The target is subunit IIA of a bacterial fructose transporter of the phosphotransferase system (PTS). Its binding site combines helical residues, including Arg47, Asn50 and a stretch from His114 to Gln126, with loop residues such as Tyr51, Leu55, His65, Met90 and Gly91.

Target sequence: MSVLLNTELTNVNAEAADRDQVLTAMAHQLDESGVTNAGFLEALLKREENYPTGLPISGGVAIPHTDPQYVTRDALAVTTLRTPVLFGQMGGSEEDEVSVSVVILMALSNADDHLSMLQNIVKSIQDGDLMKTIRNAAEPEEIVSLVRAMIPSDTEAA

Starting minibinder, 63 residues: NMTFEEAFNQIGKATFDRFVQHLKSRPVDLDEIVALTNIFLRKNGVSADVLDDFLKLIERKLQ

All structures and effects described here come from computation, not from experiment. Each candidate is made from the baseline, the best design up to that point, and compared with it. Replacements are always in the binder, and target residues are identified as such.

## Candidate 1: position 48

Replacing loop residue Ala48 with Ser has a neutral predicted effect. Alanine has no consistent partner, and serine only grazes target Lys123, apparently too lightly to matter. The starting design remains the baseline.

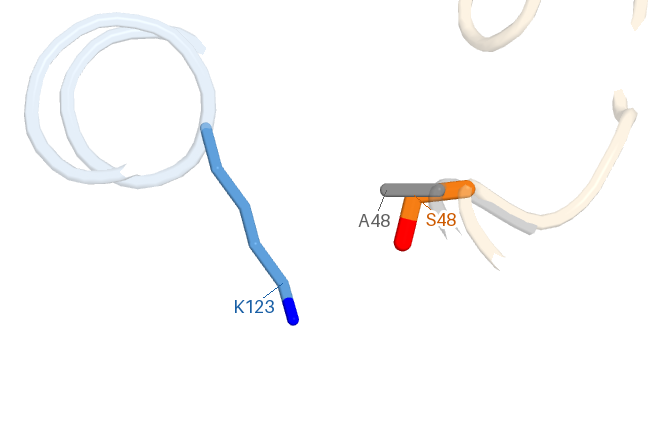
Ala48 to Ser beside target Lys123, with the old side chain gray, the new one orange and the target residue blue. The close-ups each come from a single predicted structure, whose polar contacts are dashed; the text goes by what most predictions agree on, which may be fewer bonds.

## Candidate 2: position 32

For Glu32 to Ala, in helix 3, the predicted effect is positive. Glutamate lies against target Tyr51 and Met90, whereas alanine touches only Met90. Removing a carboxylate from these largely nonpolar surroundings may outweigh the lost contact. Ala32 joins the baseline.

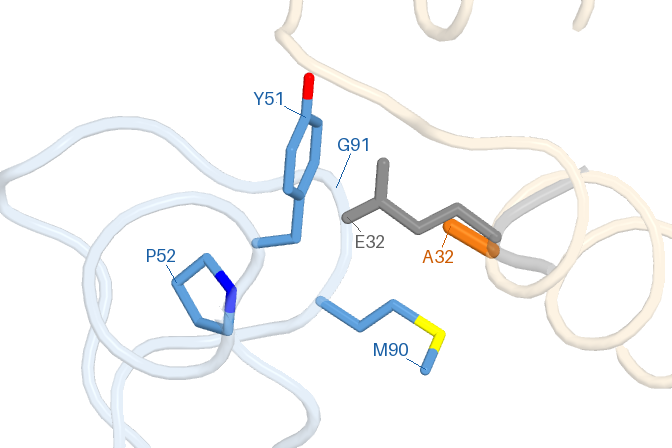
Glu32 to Ala, with target Tyr51, Pro52, Met90 and Gly91.

## Candidate 3: positions 26 and 27

Together, the loop replacements Arg26 to Leu and Pro27 to Ala have a strongly negative predicted effect. Arg26 covers target Gly91 and Gly92, but leucine reaches only Gly91; position 27 still brushes target Tyr51. Elsewhere, His22 loses its hydrogen bond to the target Gly91 backbone, and Leu36 leaves target Met90. This suggests a wider loosening along that target loop, though neither replacement can be blamed alone. Both are dropped.

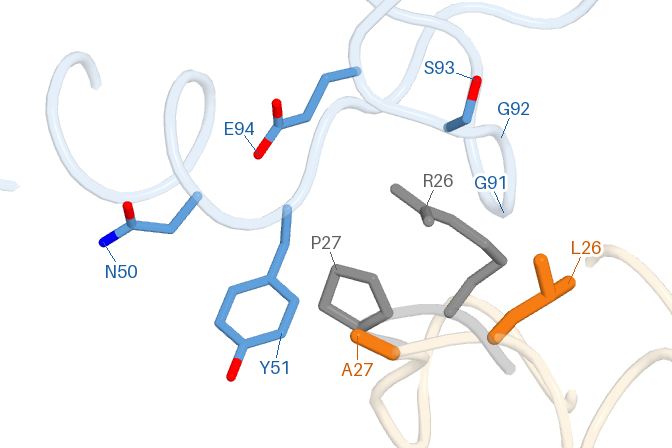
Arg26 to Leu and Pro27 to Ala, with target Tyr51, Gly91, Gly92 and their neighbors.

## Candidate 4: position 35

Ala35 to Asp, in helix 3, gives a strongly negative predicted effect. Alanine nestles against target Met90 and Val122, where burying a charge is probably costly. The candidate cannot be placed reliably on the target, so its contacts are unknown. Ala35 stays.

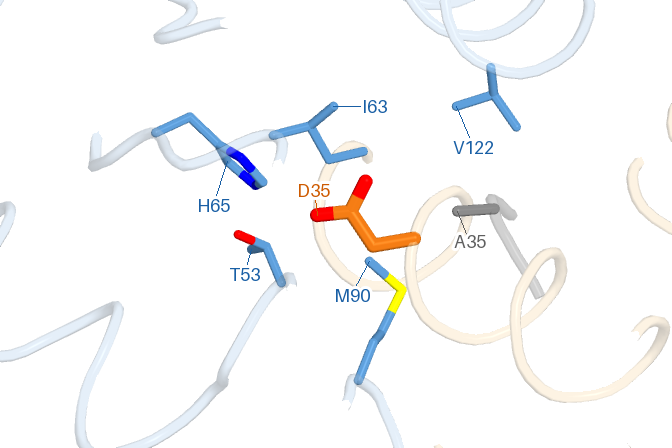
Ala35 to Asp, with target Thr53, Ile63, His65, Met90 and Val122.

## Candidate 5: position 42

The predicted effect of Arg42 to Val, in helix 3, is neutral. Valine keeps the contact with target Gln126 but gives up a hydrogen bond to the target Lys123 backbone, which therefore seems dispensable. The baseline is unchanged.

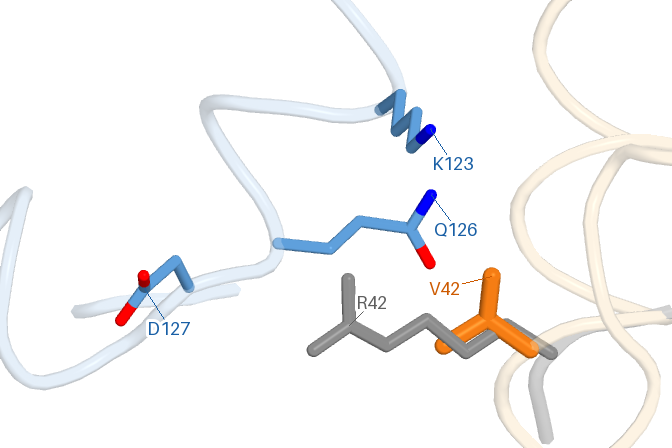
Arg42 to Val, with target Lys123, Gln126 and Asp127.

## Candidate 6: position 35

Changing Ala35 to Arg has a strongly negative predicted effect, and the candidate is discarded. No dependable binding arrangement emerges. With both charges now disfavored, the space beside target Met90 and Val122 appears to need a small, nonpolar residue, although size and charge have not been separated.

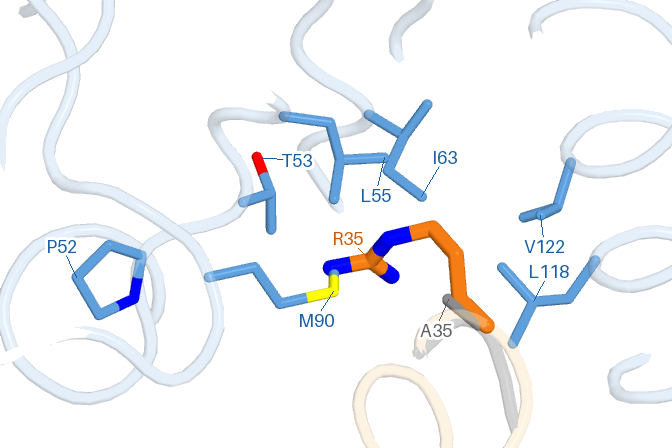
Ala35 to Arg, overlaid on the earlier design's pose, among target residues including Leu55, Met90, Leu118 and Val122.

## Candidate 7: position 42

Arg42 to Lys is neutral in its predicted effect. Like valine, lysine touches target Gln126 without the hydrogen bond to target Lys123, so preserving the positive charge brings no evident advantage. Arg42 is retained.

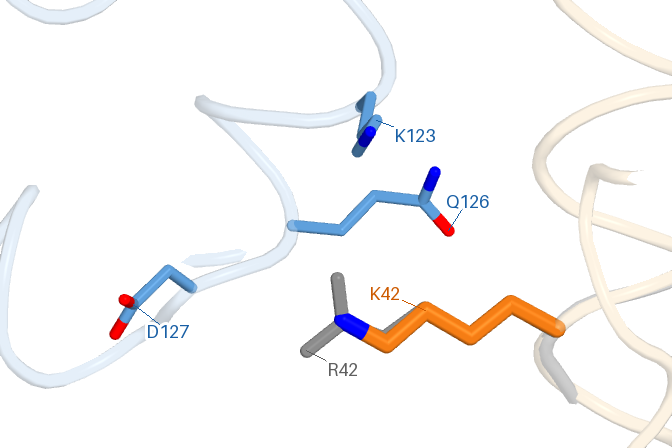
Arg42 to Lys, with target Lys123, Gln126 and Asp127.

## Candidate 8: position 52

In helix 4, Asp52 to Ala has a negligible predicted effect. Only a glancing contact with target Gln119 disappears, consistent with a peripheral position. The baseline keeps Asp52.

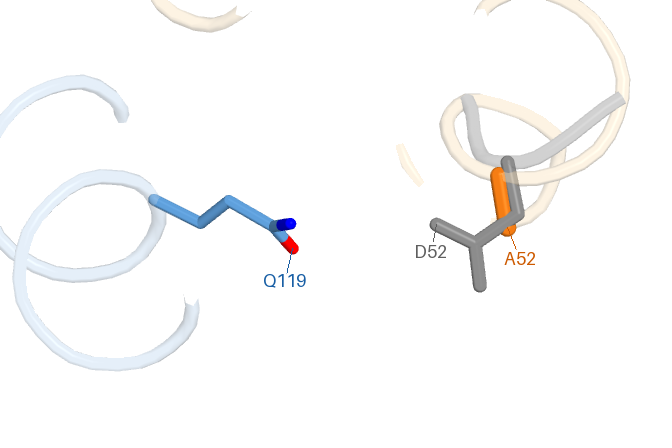
Asp52 to Ala, with target Gln119.

## Candidate 9: position 27

With Pro27 to Lys, in the loop before helix 3, the predicted effect is positive. Proline merely brushes target Tyr51, while lysine rests against it and hydrogen-bonds to the target Asn50 backbone. A long aliphatic chain ending in a donor plausibly suits this aromatic ring and nearby carbonyl. Although Arg26 loses contact with target Gly92, Lys27 is carried forward.

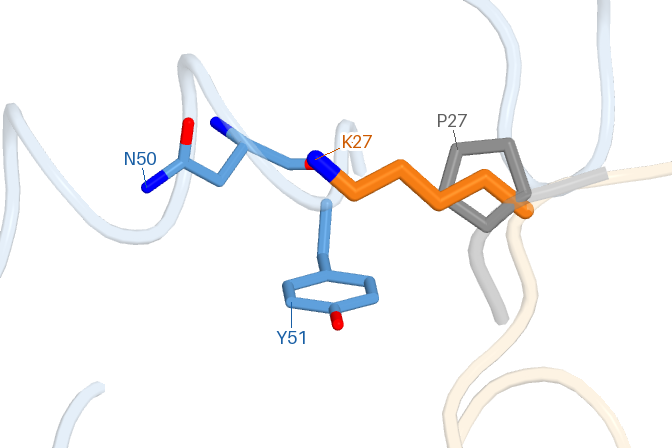
Pro27 to Lys, with target Asn50 and Tyr51.

## Candidate 10: position 34

Val34 to Trp, in helix 3, has a negative predicted effect. Tryptophan keeps valine's contacts with target Leu118 and Gln119 and adds target Leu115 and Val122. However, Leu30 loses target Leu115, Leu51 loses target Gln119, and the Lys27 hydrogen bond disappears. The bulky ring seems to gain its contacts at the expense of other binder residues, and Val34 is kept.

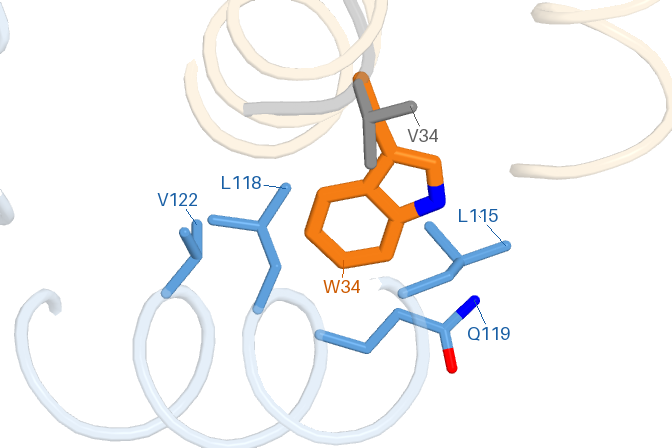
Val34 to Trp, with target Leu115, Leu118, Gln119 and Val122.

## Candidate 11: position 30

At the start of helix 3, Leu30 to Lys produces a neutral predicted effect. Both side chains contact target Leu115, with lysine's methylene groups presumably standing in for leucine. The replacement is not adopted.

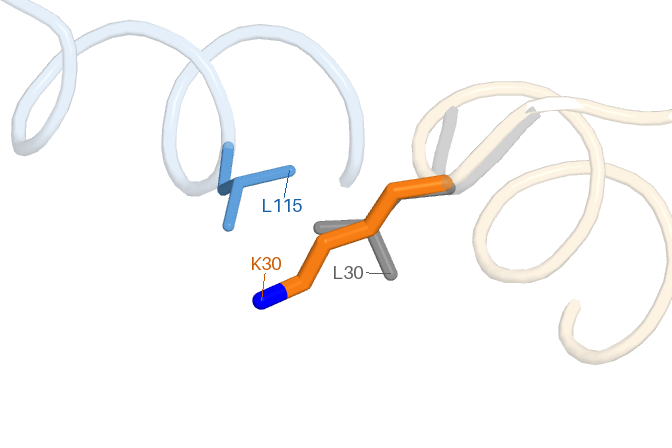
Leu30 to Lys, with target Leu115.

## Candidate 12: positions 38 and 48

Combining Asn38 to Leu in helix 3 with Ala48 to Ser in the following loop gives a positive predicted effect. Asparagine touches target Val122 and hydrogen-bonds to target Gln126; leucine trades that bond for broader contact with target Gln119, Val122 and Lys123. Position 48, previously unengaged, now meets target Lys123, and Arg26 regains target Gly92. Since Ser48 alone is neutral in candidate 1, nonpolar packing by Leu38 may contribute, but leucine is not tested alone and the two may cooperate. Both enter the baseline.

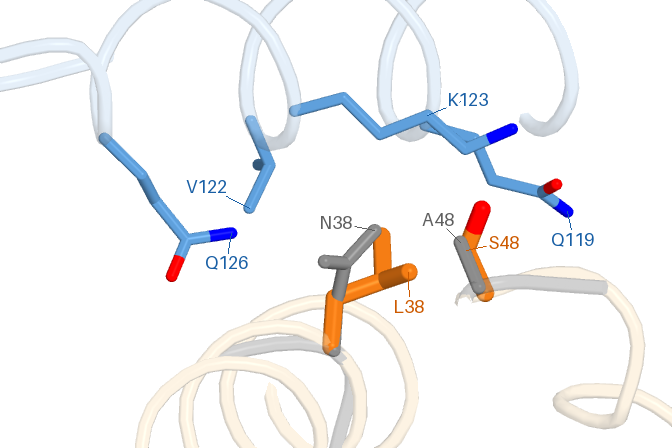
Asn38 to Leu and Ala48 to Ser, with target Gln119, Val122, Lys123 and Gln126.

## Candidate 13: position 28

The loop replacement Val28 to Trp has a negative predicted effect. Valine lightly touches target Tyr51 and Gly91, and tryptophan skims only Tyr51. His22 also loses its hydrogen bond to target Gly91, while Leu36 and Ile39 separate from target Met90 and Val122, respectively. Accommodating the ring may shift the binder. Val28 remains.

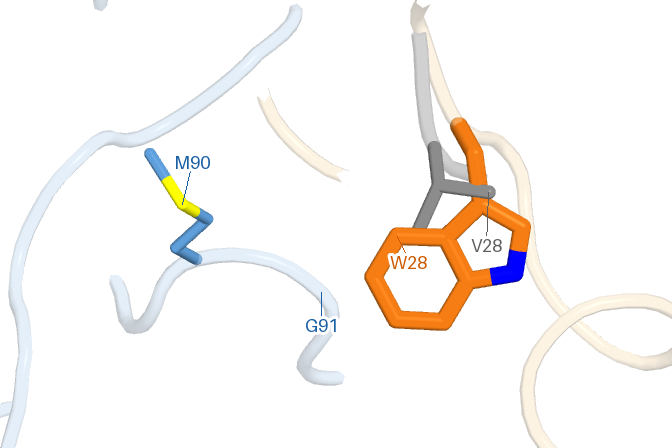
Val28 to Trp, with target Met90 and Gly91.

## Candidate 14: position 27

For Lys27 to Arg, the predicted effect is neutral. Arginine reproduces both the hydrogen bond to the target Asn50 backbone and the contact with target Tyr51, suggesting that either long, basic side chain serves. Lys27 stays in the baseline.

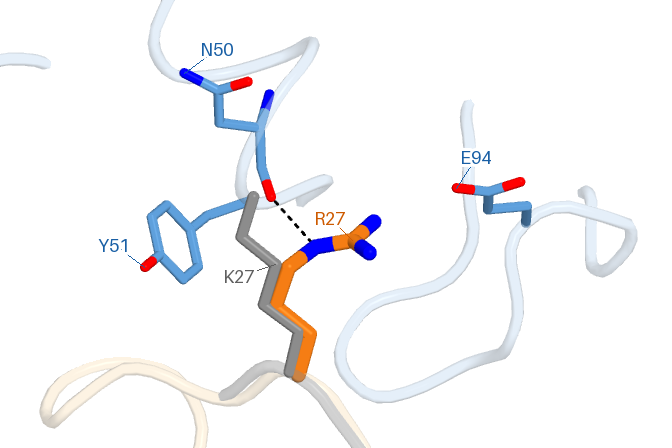
Lys27 to Arg, with target Asn50, Tyr51 and Glu94.

## Candidate 15: position 42

Arg42 to Tyr has no appreciable predicted effect. In this baseline, arginine lies against target Gln126 and hydrogen-bonds to its backbone, and tyrosine does the same. The position appears to tolerate quite different chemistries, and Arg42 is left in place.

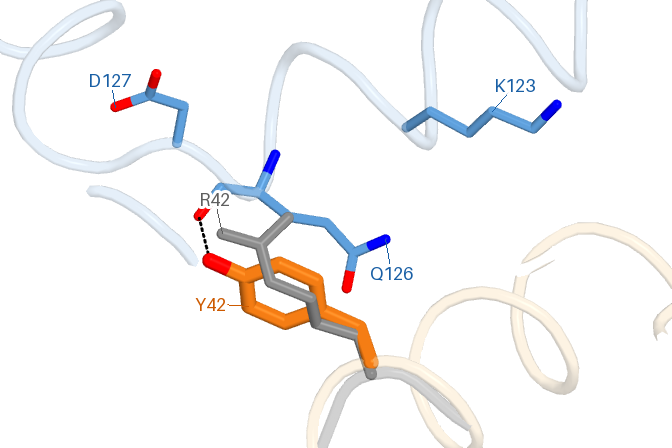
Arg42 to Tyr, with target Lys123, Gln126 and Asp127.

## Candidate 16: positions 27 and 29

When Lys27 to Met is paired with Asp29 to Leu in the same loop, the predicted effect is strongly negative. In the baseline both residues touch target Tyr51, Lys27 hydrogen-bonds to target Asn50, and Asp29 forms a salt bridge with target Arg47. The candidate has no trustworthy modelled placement. Its nonpolar side chains cannot supply either polar interaction, a likely cause, but their individual shares are unresolved. Neither is kept.

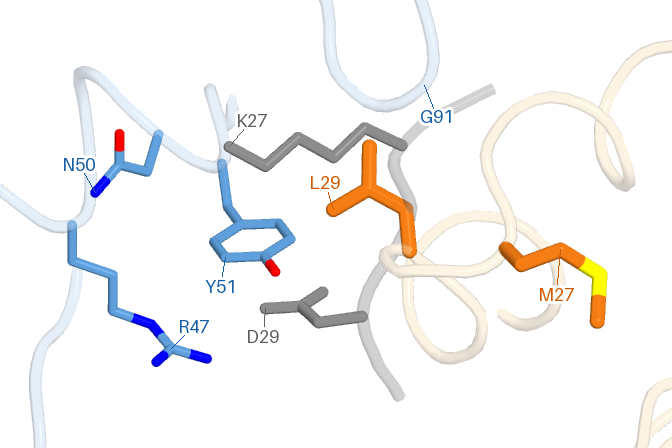
Lys27 to Met and Asp29 to Leu, overlaid on the earlier design's pose, with target Arg47, Asn50, Tyr51 and Gly91.

## Candidate 17: position 21

Gln21 to Glu, in helix 2, has a neutral predicted effect. Neither residue makes lasting contact with the target, so the added charge probably lies outside the interface. The baseline stands.

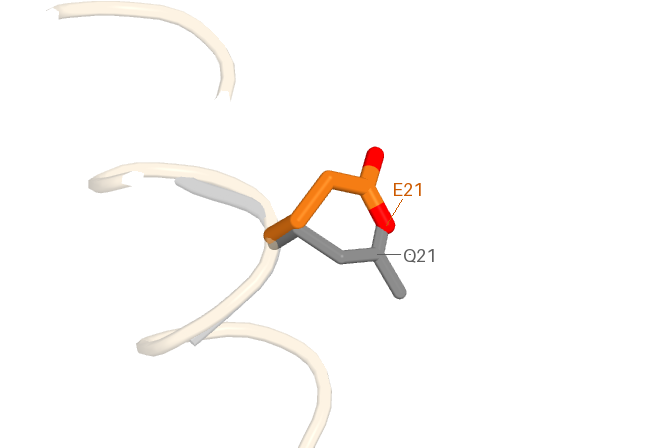
Gln21 to Glu, with no target residue near enough to be drawn.

## Final design and preferences of the site

The best design overall is candidate 12, which carries Pro27 to Lys, Glu32 to Ala, Asn38 to Leu and Ala48 to Ser. Relative to the start, their combined predicted effect is strongly positive, and the interface is modelled with confidence.

Final sequence: NMTFEEAFNQIGKATFDRFVQHLKSRKVDLDAIVALTLIFLRKNGVSSDVLDDFLKLIERKLQ

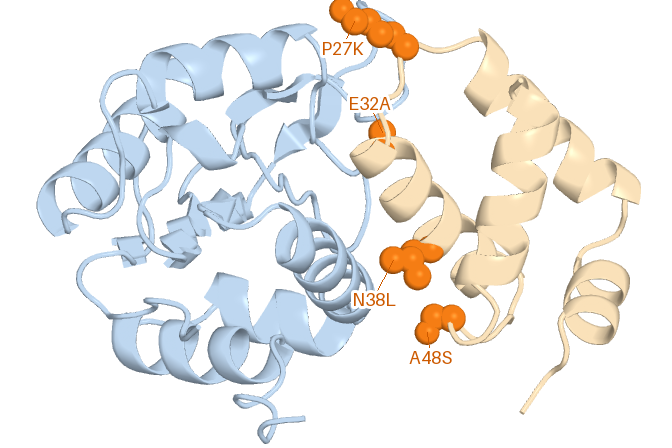
The final complex, with the target pale blue, the binder pale orange and side chains that differ from the start as orange spheres.

The predictions favor a mostly nonpolar face on helix 3. Small Ala32 and Ala35, together with Leu36, meet target Met90, while the aliphatic Val34, Leu38 and Ile39 follow the target helix from Leu118 to Gln126. Leu38 is favored in combination with Ser48, which sits at target Lys123.

Beside this face, the favored designs make polar contacts: Lys or Arg at position 27 reaches target Asn50 and Tyr51, and His22 and Arg26 engage the target loop around Gly91. Acidic Asp29 and Asp31 pair with target Arg47, and Asp31 also hydrogen-bonds to target His65 and His114. His22, Asp31, Leu36 and Ile39 are never varied, so their roles rest on modelled contacts alone. Positions 21, 30, 42 and 52 tolerate the replacements tried.

The predictions argue against Glu at position 32, larger charged residues at 35, Trp at 28 or 34, and the paired nonpolar replacements tried at 26 and 27 or at 27 and 29.